# Side-chain changes in a nanobody against DNA polymerase III subunit alpha

The target was DNA polymerase III subunit alpha from Gammaproteobacteria.

Target sequence: MSTEDYLVKRAKEGLEERLAFLFPDEEERVKRRPEYDERLETELQVINQMGFPGYFLIVMEFIQWSKDNGVPVGPGRGSGAGSLVAYALKITGPRSAGI

Starting nanobody, numbered sequentially along the chain: QVQLQESGGGLVQAGGSLRLSCAASGRTSSLDAIGWFRQAPGKEREFVATVAWNGALTVYADFVKGRFTLSRDNAKNMVYLQMNSLKPEDTAVYYCGAGRVSYSSGRYRKEFYWGQGTQVTVSS

Modelled complex:
């Protein structure tokens, strides 16, 4: 398993958690999932082709370390704020558009 | 295996500017990211900004975008945080942080490196 494959794994796991938060009703979550899965795959392909899987993983770990220590990590809108991968990895918070 | 040294902190009036510097030394070639964190009194350390070690991809925390700019020296061992329009709530110890990840033999490994911090105090 490569660092690229590990990013894909962690992003898919994180998206699952985010979808449960966004759509607590299971029927709606199942209905909405395909659009999120497709977008996630597209973004992951770009990130891995650009050579940045390690970067996203380490930023995830930085943010998770902060969260584990009780540091408030608010909704993010940094230069990666529009990325579903960043949202799935919990680098950014909920987006205003509800994705 | 990586040492980080911050400098450039100090006292500044609200609305003012400071530039923080971080010098990285040691086995820096395998780093994935380097950036800045801060810790205010009574609070936990929080993410400010980071950049990919081998590229220009930068991520900022939502609360600092537009006021702070992270940059790298092309010599590859210096990272800067230009802080403009400073507010009293920006008062904190600012830490340079770097890290790397690896995945091999079914193990995911993460290594974090931290500097000693530099104090930034913004008076009203």
């Amino acid at each position: 398993m490569s660092t690229e494959d590990y990013l894909v794994k962690r992003a898919k796991e994180g998206l699952e958690e985010r979808l449960a938060f966004l759509f607590p009703d299971e029927e709606e979550r199942v209905k909405r999932r395909p659009e999120y899965d497709e977008r996630l795959e597209t973004e992951l392909q770009v990130i891995n082709q650009m050579g940045f899987p390690g970067y996203f993983l380490i930023v995830m770990e930085f943010i998770q370390w902060s969260k584990d220590n009780g540091v408030p990590v608010g909704p993010g809108r940094g230069s990666g704020a529009g990325s579903l991968v960043a949202y799935a990895l919990k680098i950014t918070g909920p987006r205003s558009a509800g994705i | 295996q990586v040492q980080l040294q911050e400098s450039g902190g100090g006292l500044v009036q609200a609305g003012g500017s400071l530039r923080l510097s971080c010098a990285a030394s040691g086995r820096t070639s395998s780093l994935d990211a380097i950036g800045w964190f801060r810790q205010a009194p009574g609070k936990e350390r929080e993410f400010v900004a980071t950049v990919a070690w081998n590229g220009a991809l930068t991520v900022y925390a939502d609360f600092v975008k537009g006021r702070f700019t992270l940059s790298r020296d092309n010599a590859k061992n210096m990272v800067y945080l230009q802080m403009n329009s400073l507010k009293p709530e920006d008062t904190a110890v600012y830490y340079c942080g770097a890290g790397r990840v690896s995945y091999s033999s079914g193990r995911y490994r993460k290594e974090f490196y931290w500097g000693q911090g530099t104090q930034v105090t913004v008076s009203s």

All structures and binding effects here were computed, not measured, and may be mistaken.

## Round 1: A52G

Binder A52, in CDR2, rested against target F52 and Y55. Where it became glycine, predicted affinity was preserved, and the starting design remained the baseline. Glycine only grazed Y55, so the methyl group probably contributed little.

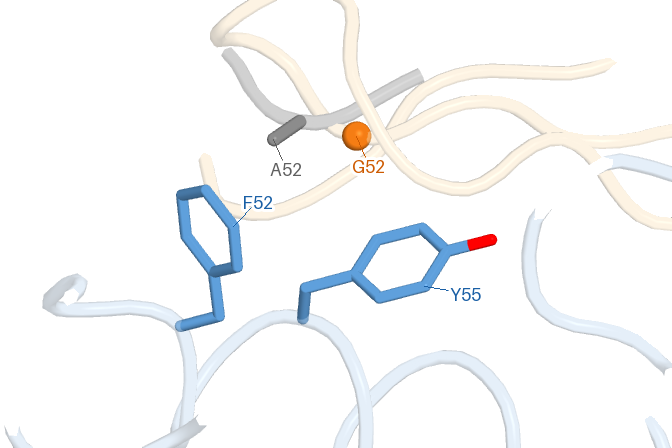
A52G beside target F52 and Y55, with the old side chain gray, the new orange and target residues blue. Only one of the repeated predictions is pictured each time, with dashes for its possible hydrogen bonds; the text counts only contacts that most of the models share.

## Round 2: G55Y

Binder G55, in CDR2, just brushed target F52. With tyrosine there, the nanobody was predicted to bind as before. The ring settled against F52, but contacts elsewhere were both made and broken, perhaps cancelling out. Glycine stayed.

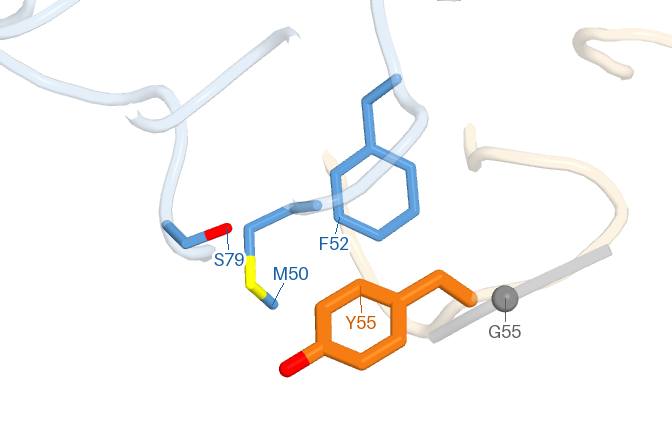
G55Y with target M50, F52 and S79.

## Round 3: F112I

Binder F112, in CDR3, lay across target I58, E61, F62 and W65. If isoleucine replaced it, the prediction was that the baseline would be matched. Isoleucine kept all those partners except I58, suggesting that a smaller hydrophobe sufficed. The change was not adopted.

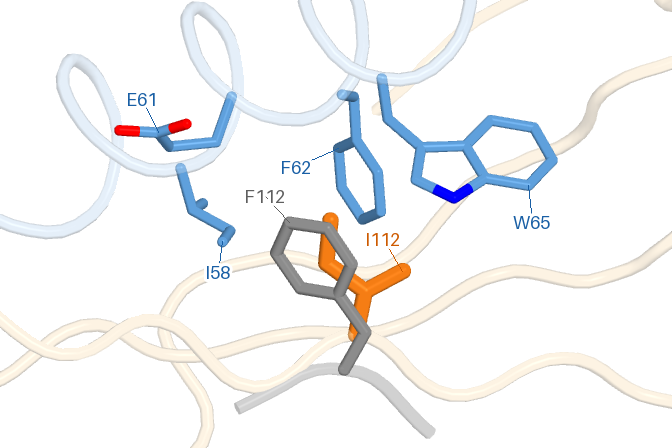
F112I among target I58, E61, F62 and W65.

## Round 4: A52D

Aspartate replaced the binder alanine next to target F52 and Y55. In its presence, modelled binding appeared unaffected, and the baseline stood. Both contacts survived, so the site may be open enough to keep a carboxylate solvated.

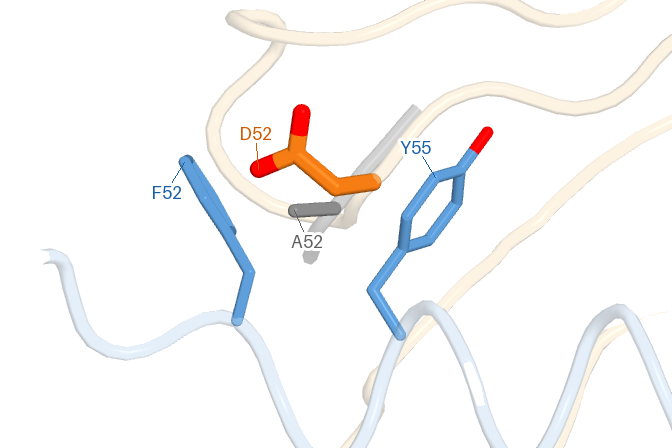
A52D next to target F52 and Y55.

## Round 5: Y108M

Binder Y108, in CDR3, touched target Y6 and E61 and hydrogen-bonded to the latter. Taken alone, the methionine variant was expected to bind less tightly than the baseline. It retained Y6 but lost E61 entirely, while binder K110 came close to the like-charged target R10. Either could explain the decline.

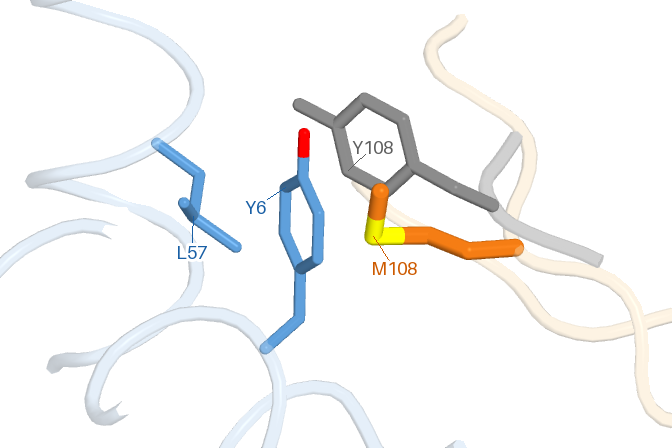
Y108M near target Y6 and L57, with the old binder laid onto the new pose.

## Round 6: R100P

Binder R100, in CDR3, scarcely reached target I58. The modelled complex bearing proline there was likely looser than the baseline's. No reliable pose emerged, so contacts could not explain this, although proline may have distorted the loop.

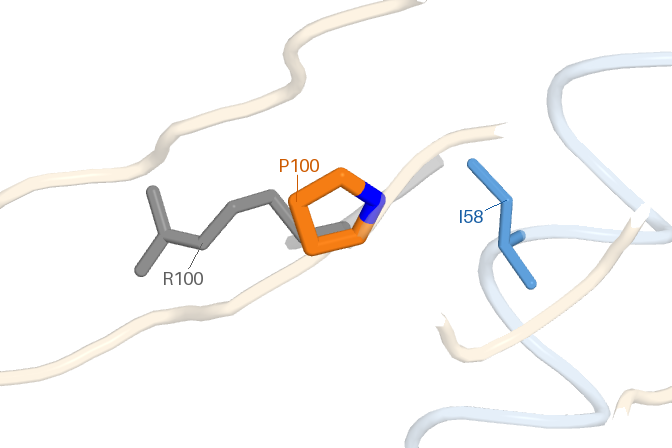
R100P with target I58.

## Round 7: A33K

Binder A33, in CDR1, sat against target Y55. Where lysine replaced it, predicted affinity fell steeply. The nanobody could not be placed with confidence; presumably a long, charged chain did not fit this largely hydrophobic spot.

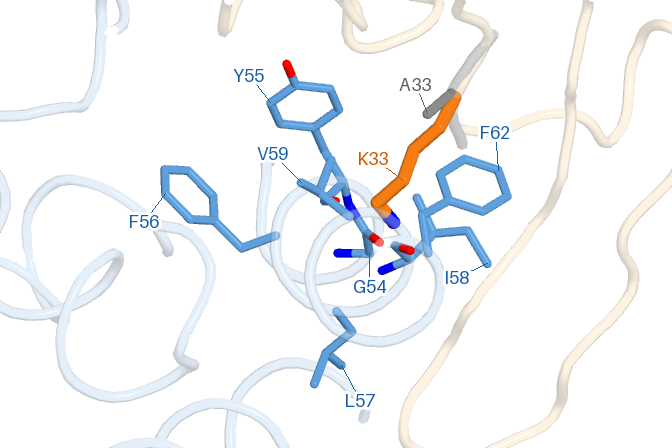
A33K laid onto the earlier pose, near target Y55, I58, V59 and F62.

## Round 8: G99D and F112L

In the binder's CDR3, G99 skimmed target I58 and F62, while F112 covered both, along with E61 and W65. Given aspartate and leucine respectively, the nanobody was predicted to bind far less readily. Its pose was uncertain. A buried charge was a plausible cause, but this pair could not separate the two changes.

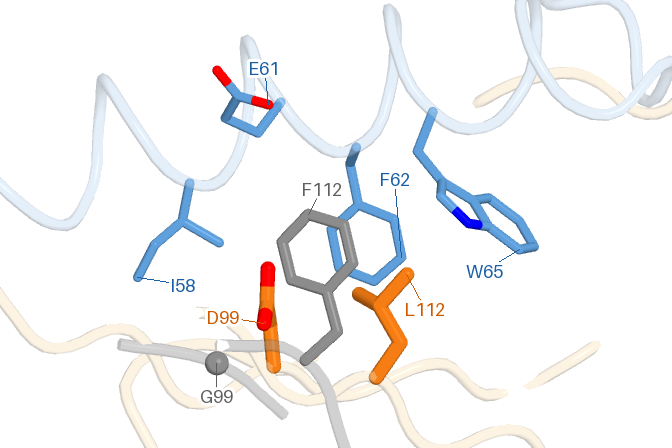
G99D and F112L with target I58, E61, F62 and W65.

## Round 9: A56I and L57I

In CDR2, binder A56 had no consistent partner, while binder L57 touched target Y55 and F56 and hydrogen-bonded to Y55 through its backbone. If both became isoleucine, the baseline was predicted to be outperformed, and the pair was carried forward.

Binder I57 kept its Y55 interactions and traded target F56 for F52, while I56 still lacked a steady contact. The branched side chains may have improved packing or steadied the loop, but neither could be credited alone.

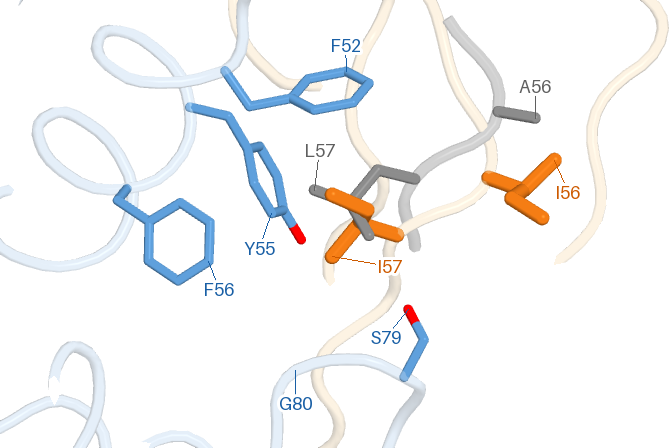
A56I and L57I near target F52, Y55 and F56.

## Round 10: Y108E

Glutamate replaced the binder tyrosine spanning target Y6 and E61. In its presence, computed binding appeared greatly diminished, with no dependable pose. Like methionine, it removed the ring and the hydrogen-bond donor, and it probably added repulsion from E61.

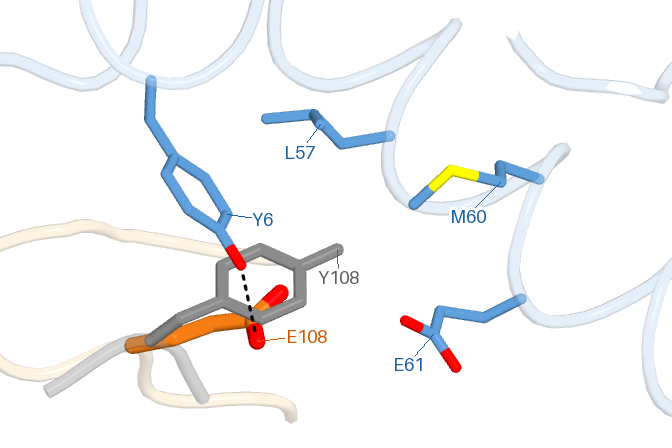
Y108E with target Y6, L57, M60 and E61.

## Round 11: G55T and I57T

Binder G55 lightly touched target F52, and binder I57 leaned on target F52 and Y55. The double-threonine variant was expected to bind far less tightly than the baseline. T55 met F52, whereas T57 left it and hydrogen-bonded to target S79. Binder T50 also lost its hydrogen bonds to Y55, so the new polar contact seemed poor compensation for a weaker hold on these rings.

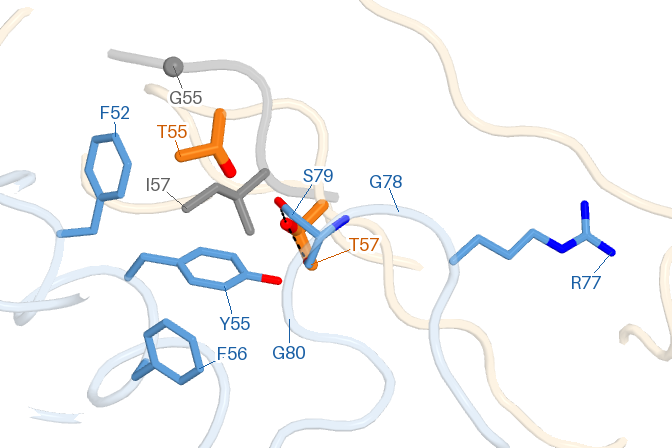
G55T and I57T around target F52, Y55 and S79.

## Round 12: G55T

This time only binder G55, at the fringe of target F52, became threonine. The modelled complex was likely looser than the baseline's. T55 contacted F52, but binder A52 no longer did. Since tyrosine had been tolerated on the earlier baseline, branching near the backbone seemed a likelier problem than size. The milder loss also implicated I57T in the previous round.

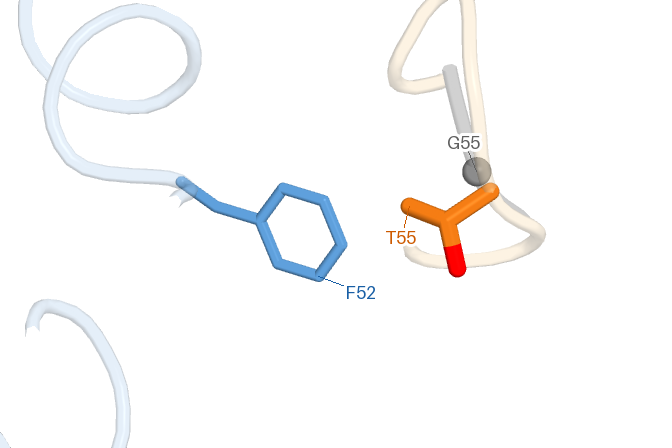
G55T beside target F52.

## Round 13: I57P and V101L

Binder I57 lay against target F52 and Y55, and V101, in CDR3, against target G54, L57 and I58. Where they became proline and leucine, predicted affinity dropped.

Proline kept its partners, but leucine lost G54 and the nanobody shifted. Binder Y103 left its packing against target M1 and Y6, and binder Y108 lost its hydrogen bond to target E61. Either change might have driven this apparently costly movement.

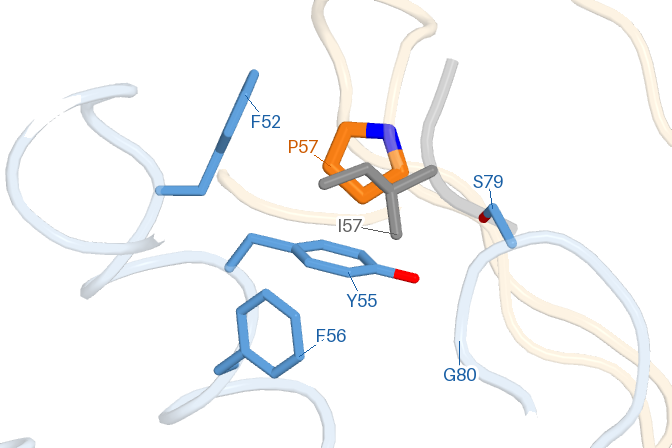
I57P with target F52, Y55 and F56.

## Round 14: T50E

Binder T50, in CDR2, hydrogen-bonded to target Y55 and touched F62. Carrying glutamate there, the nanobody was predicted to bind far less readily. E50 gave up the hydrogen bonds and lay against target V59 and F62, where its charge was probably poorly solvated.

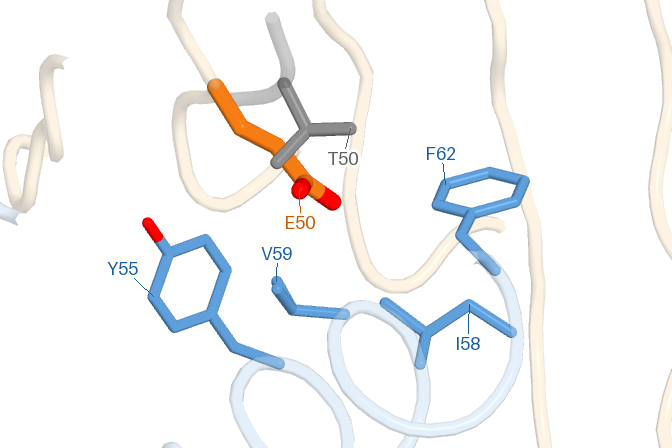
T50E among target Y55, I58, V59 and F62.

## Round 15: G99D

Binder G99 made only glancing contact with target I58 and F62. If it alone became aspartate, the baseline was predicted to be much the better binder. Again no trustworthy pose emerged, plausibly because neither bulk nor charge suited this hydrophobic patch. G99D could therefore have accounted for round 8 without F112L.

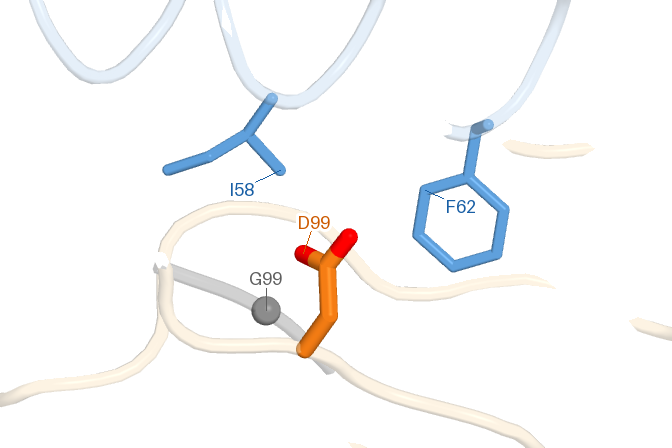
G99D near target I58 and F62.

## Round 16: Y103F

Binder Y103, in CDR3, contacted target M1 and Y6. In the presence of phenylalanine, modelled binding appeared enhanced, and this became the baseline. The ring also reached target S2 and T3, while binder T58 gained hydrogen bonds to the target backbone at S79 and G80. Losing the hydroxyl may have let the ring seat more closely.

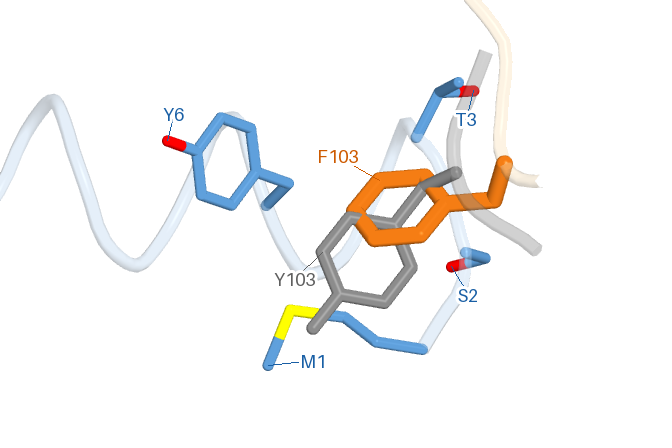
Y103F with target M1, S2, T3 and Y6.

## Round 17: V59F

Binder V59, in CDR2, touched only target I91. Taken alone, the phenylalanine variant was expected to bind more tightly than the baseline, and it was kept. Its ring met target Y55, F56, V59, G80, A86, I91 and T92, apparently filling a mostly hydrophobic pocket that valine was too short to occupy.

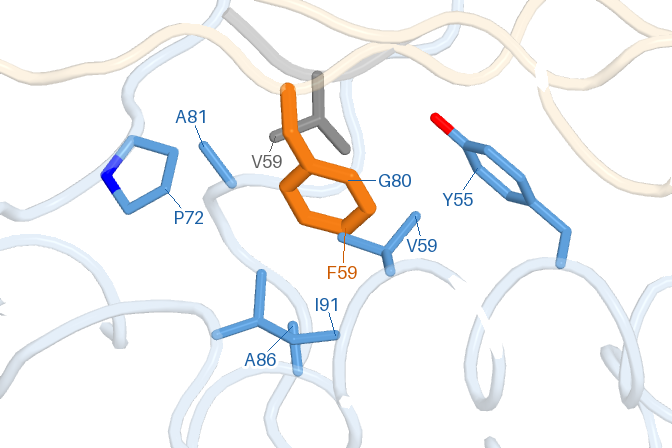
Binder V59F among target Y55, V59, G80, A86 and I91.

## Round 18: F103L

Binder F103 covered target M1, S2, T3 and Y6. The modelled complex bearing leucine was likely no different in strength, so phenylalanine stayed. Leucine held only M1 and Y6, suggesting that a nonpolar side chain mattered more than aromaticity or the extra contacts.

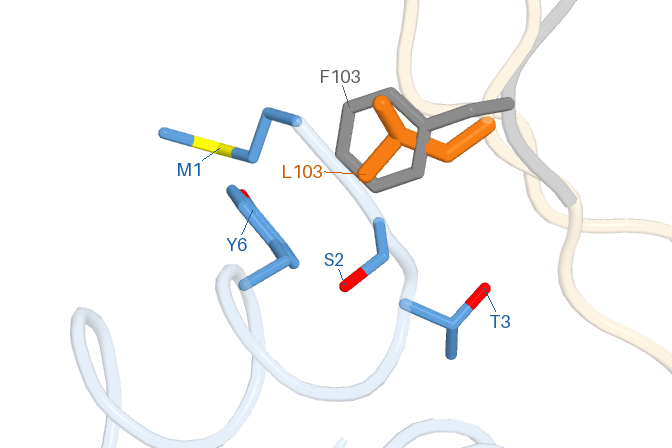
F103L beside target M1, S2, T3 and Y6.

## Round 19: T50I and K110Y

Binder T50 hydrogen-bonded to target Y55 and touched F62, while K110, in CDR3, formed a salt bridge with target E61. Where they became isoleucine and tyrosine, predicted affinity declined.

I50 contacted target V59 and F62 and bonded to Y55 only through its backbone. Y110 lay against target L57, I58 and E61, without the salt bridge. The added packing apparently did not repay the lost polar interactions, though each change's share was unresolved.

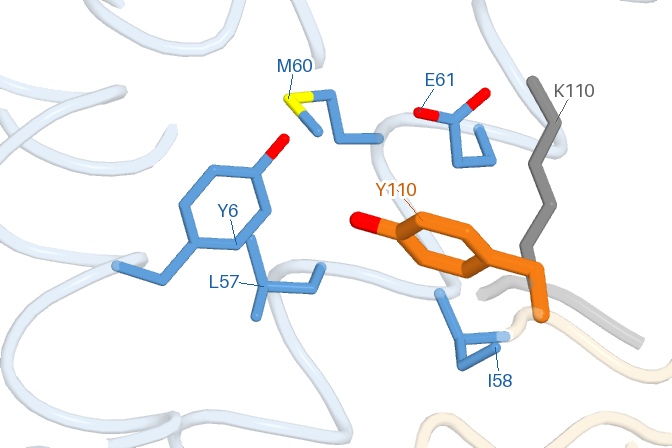
K110Y near target L57, I58 and E61.

## The design with A56I, L57I, V59F and Y103F

The best design came from round 17 and was predicted to bind far better than the starting nanobody, with a confidently modelled interface.

Final sequence: QVQLQESGGGLVQAGGSLRLSCAASGRTSSLDAIGWFRQAPGKEREFVATVAWNGIITFYADFVKGRFTLSRDNAKNMVYLQMNSLKPEDTAVYYCGAGRVSFSSGRYRKEFYWGQGTQVTVSS

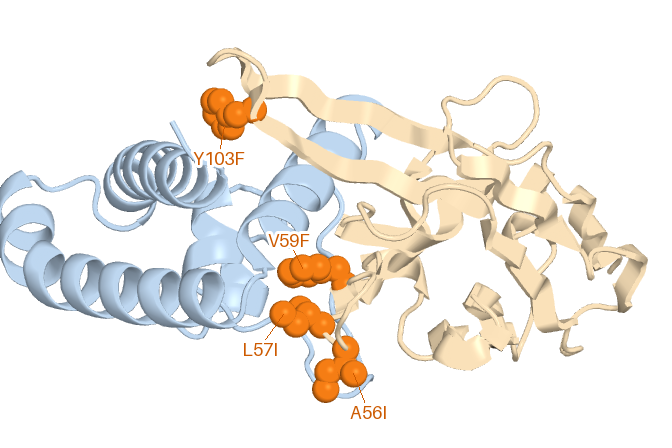
The final complex, with the target pale blue, the binder pale orange and side chains that differ from the start as orange spheres.

The predictions favored hydrophobic coverage of the target's helical face from F52 to W65 and its surroundings. In the binder, that meant a large aromatic at 59 reaching toward target A86 and I91, the isoleucine pair at 56 and 57, and phenylalanine or leucine at 103 against target M1 and Y6. Binder position 112 accepted phenylalanine or isoleucine, and 52 tolerated glycine or aspartate.

They also favored keeping a few polar anchors: binder Y108 on target E61 and, less cleanly isolated, the K110 salt bridge to that glutamate and the T50 hydroxyl on target Y55. They argued against charged replacements at binder 33, 50, 99 and 108, threonine at 55 (especially with another at 57), and proline at 100.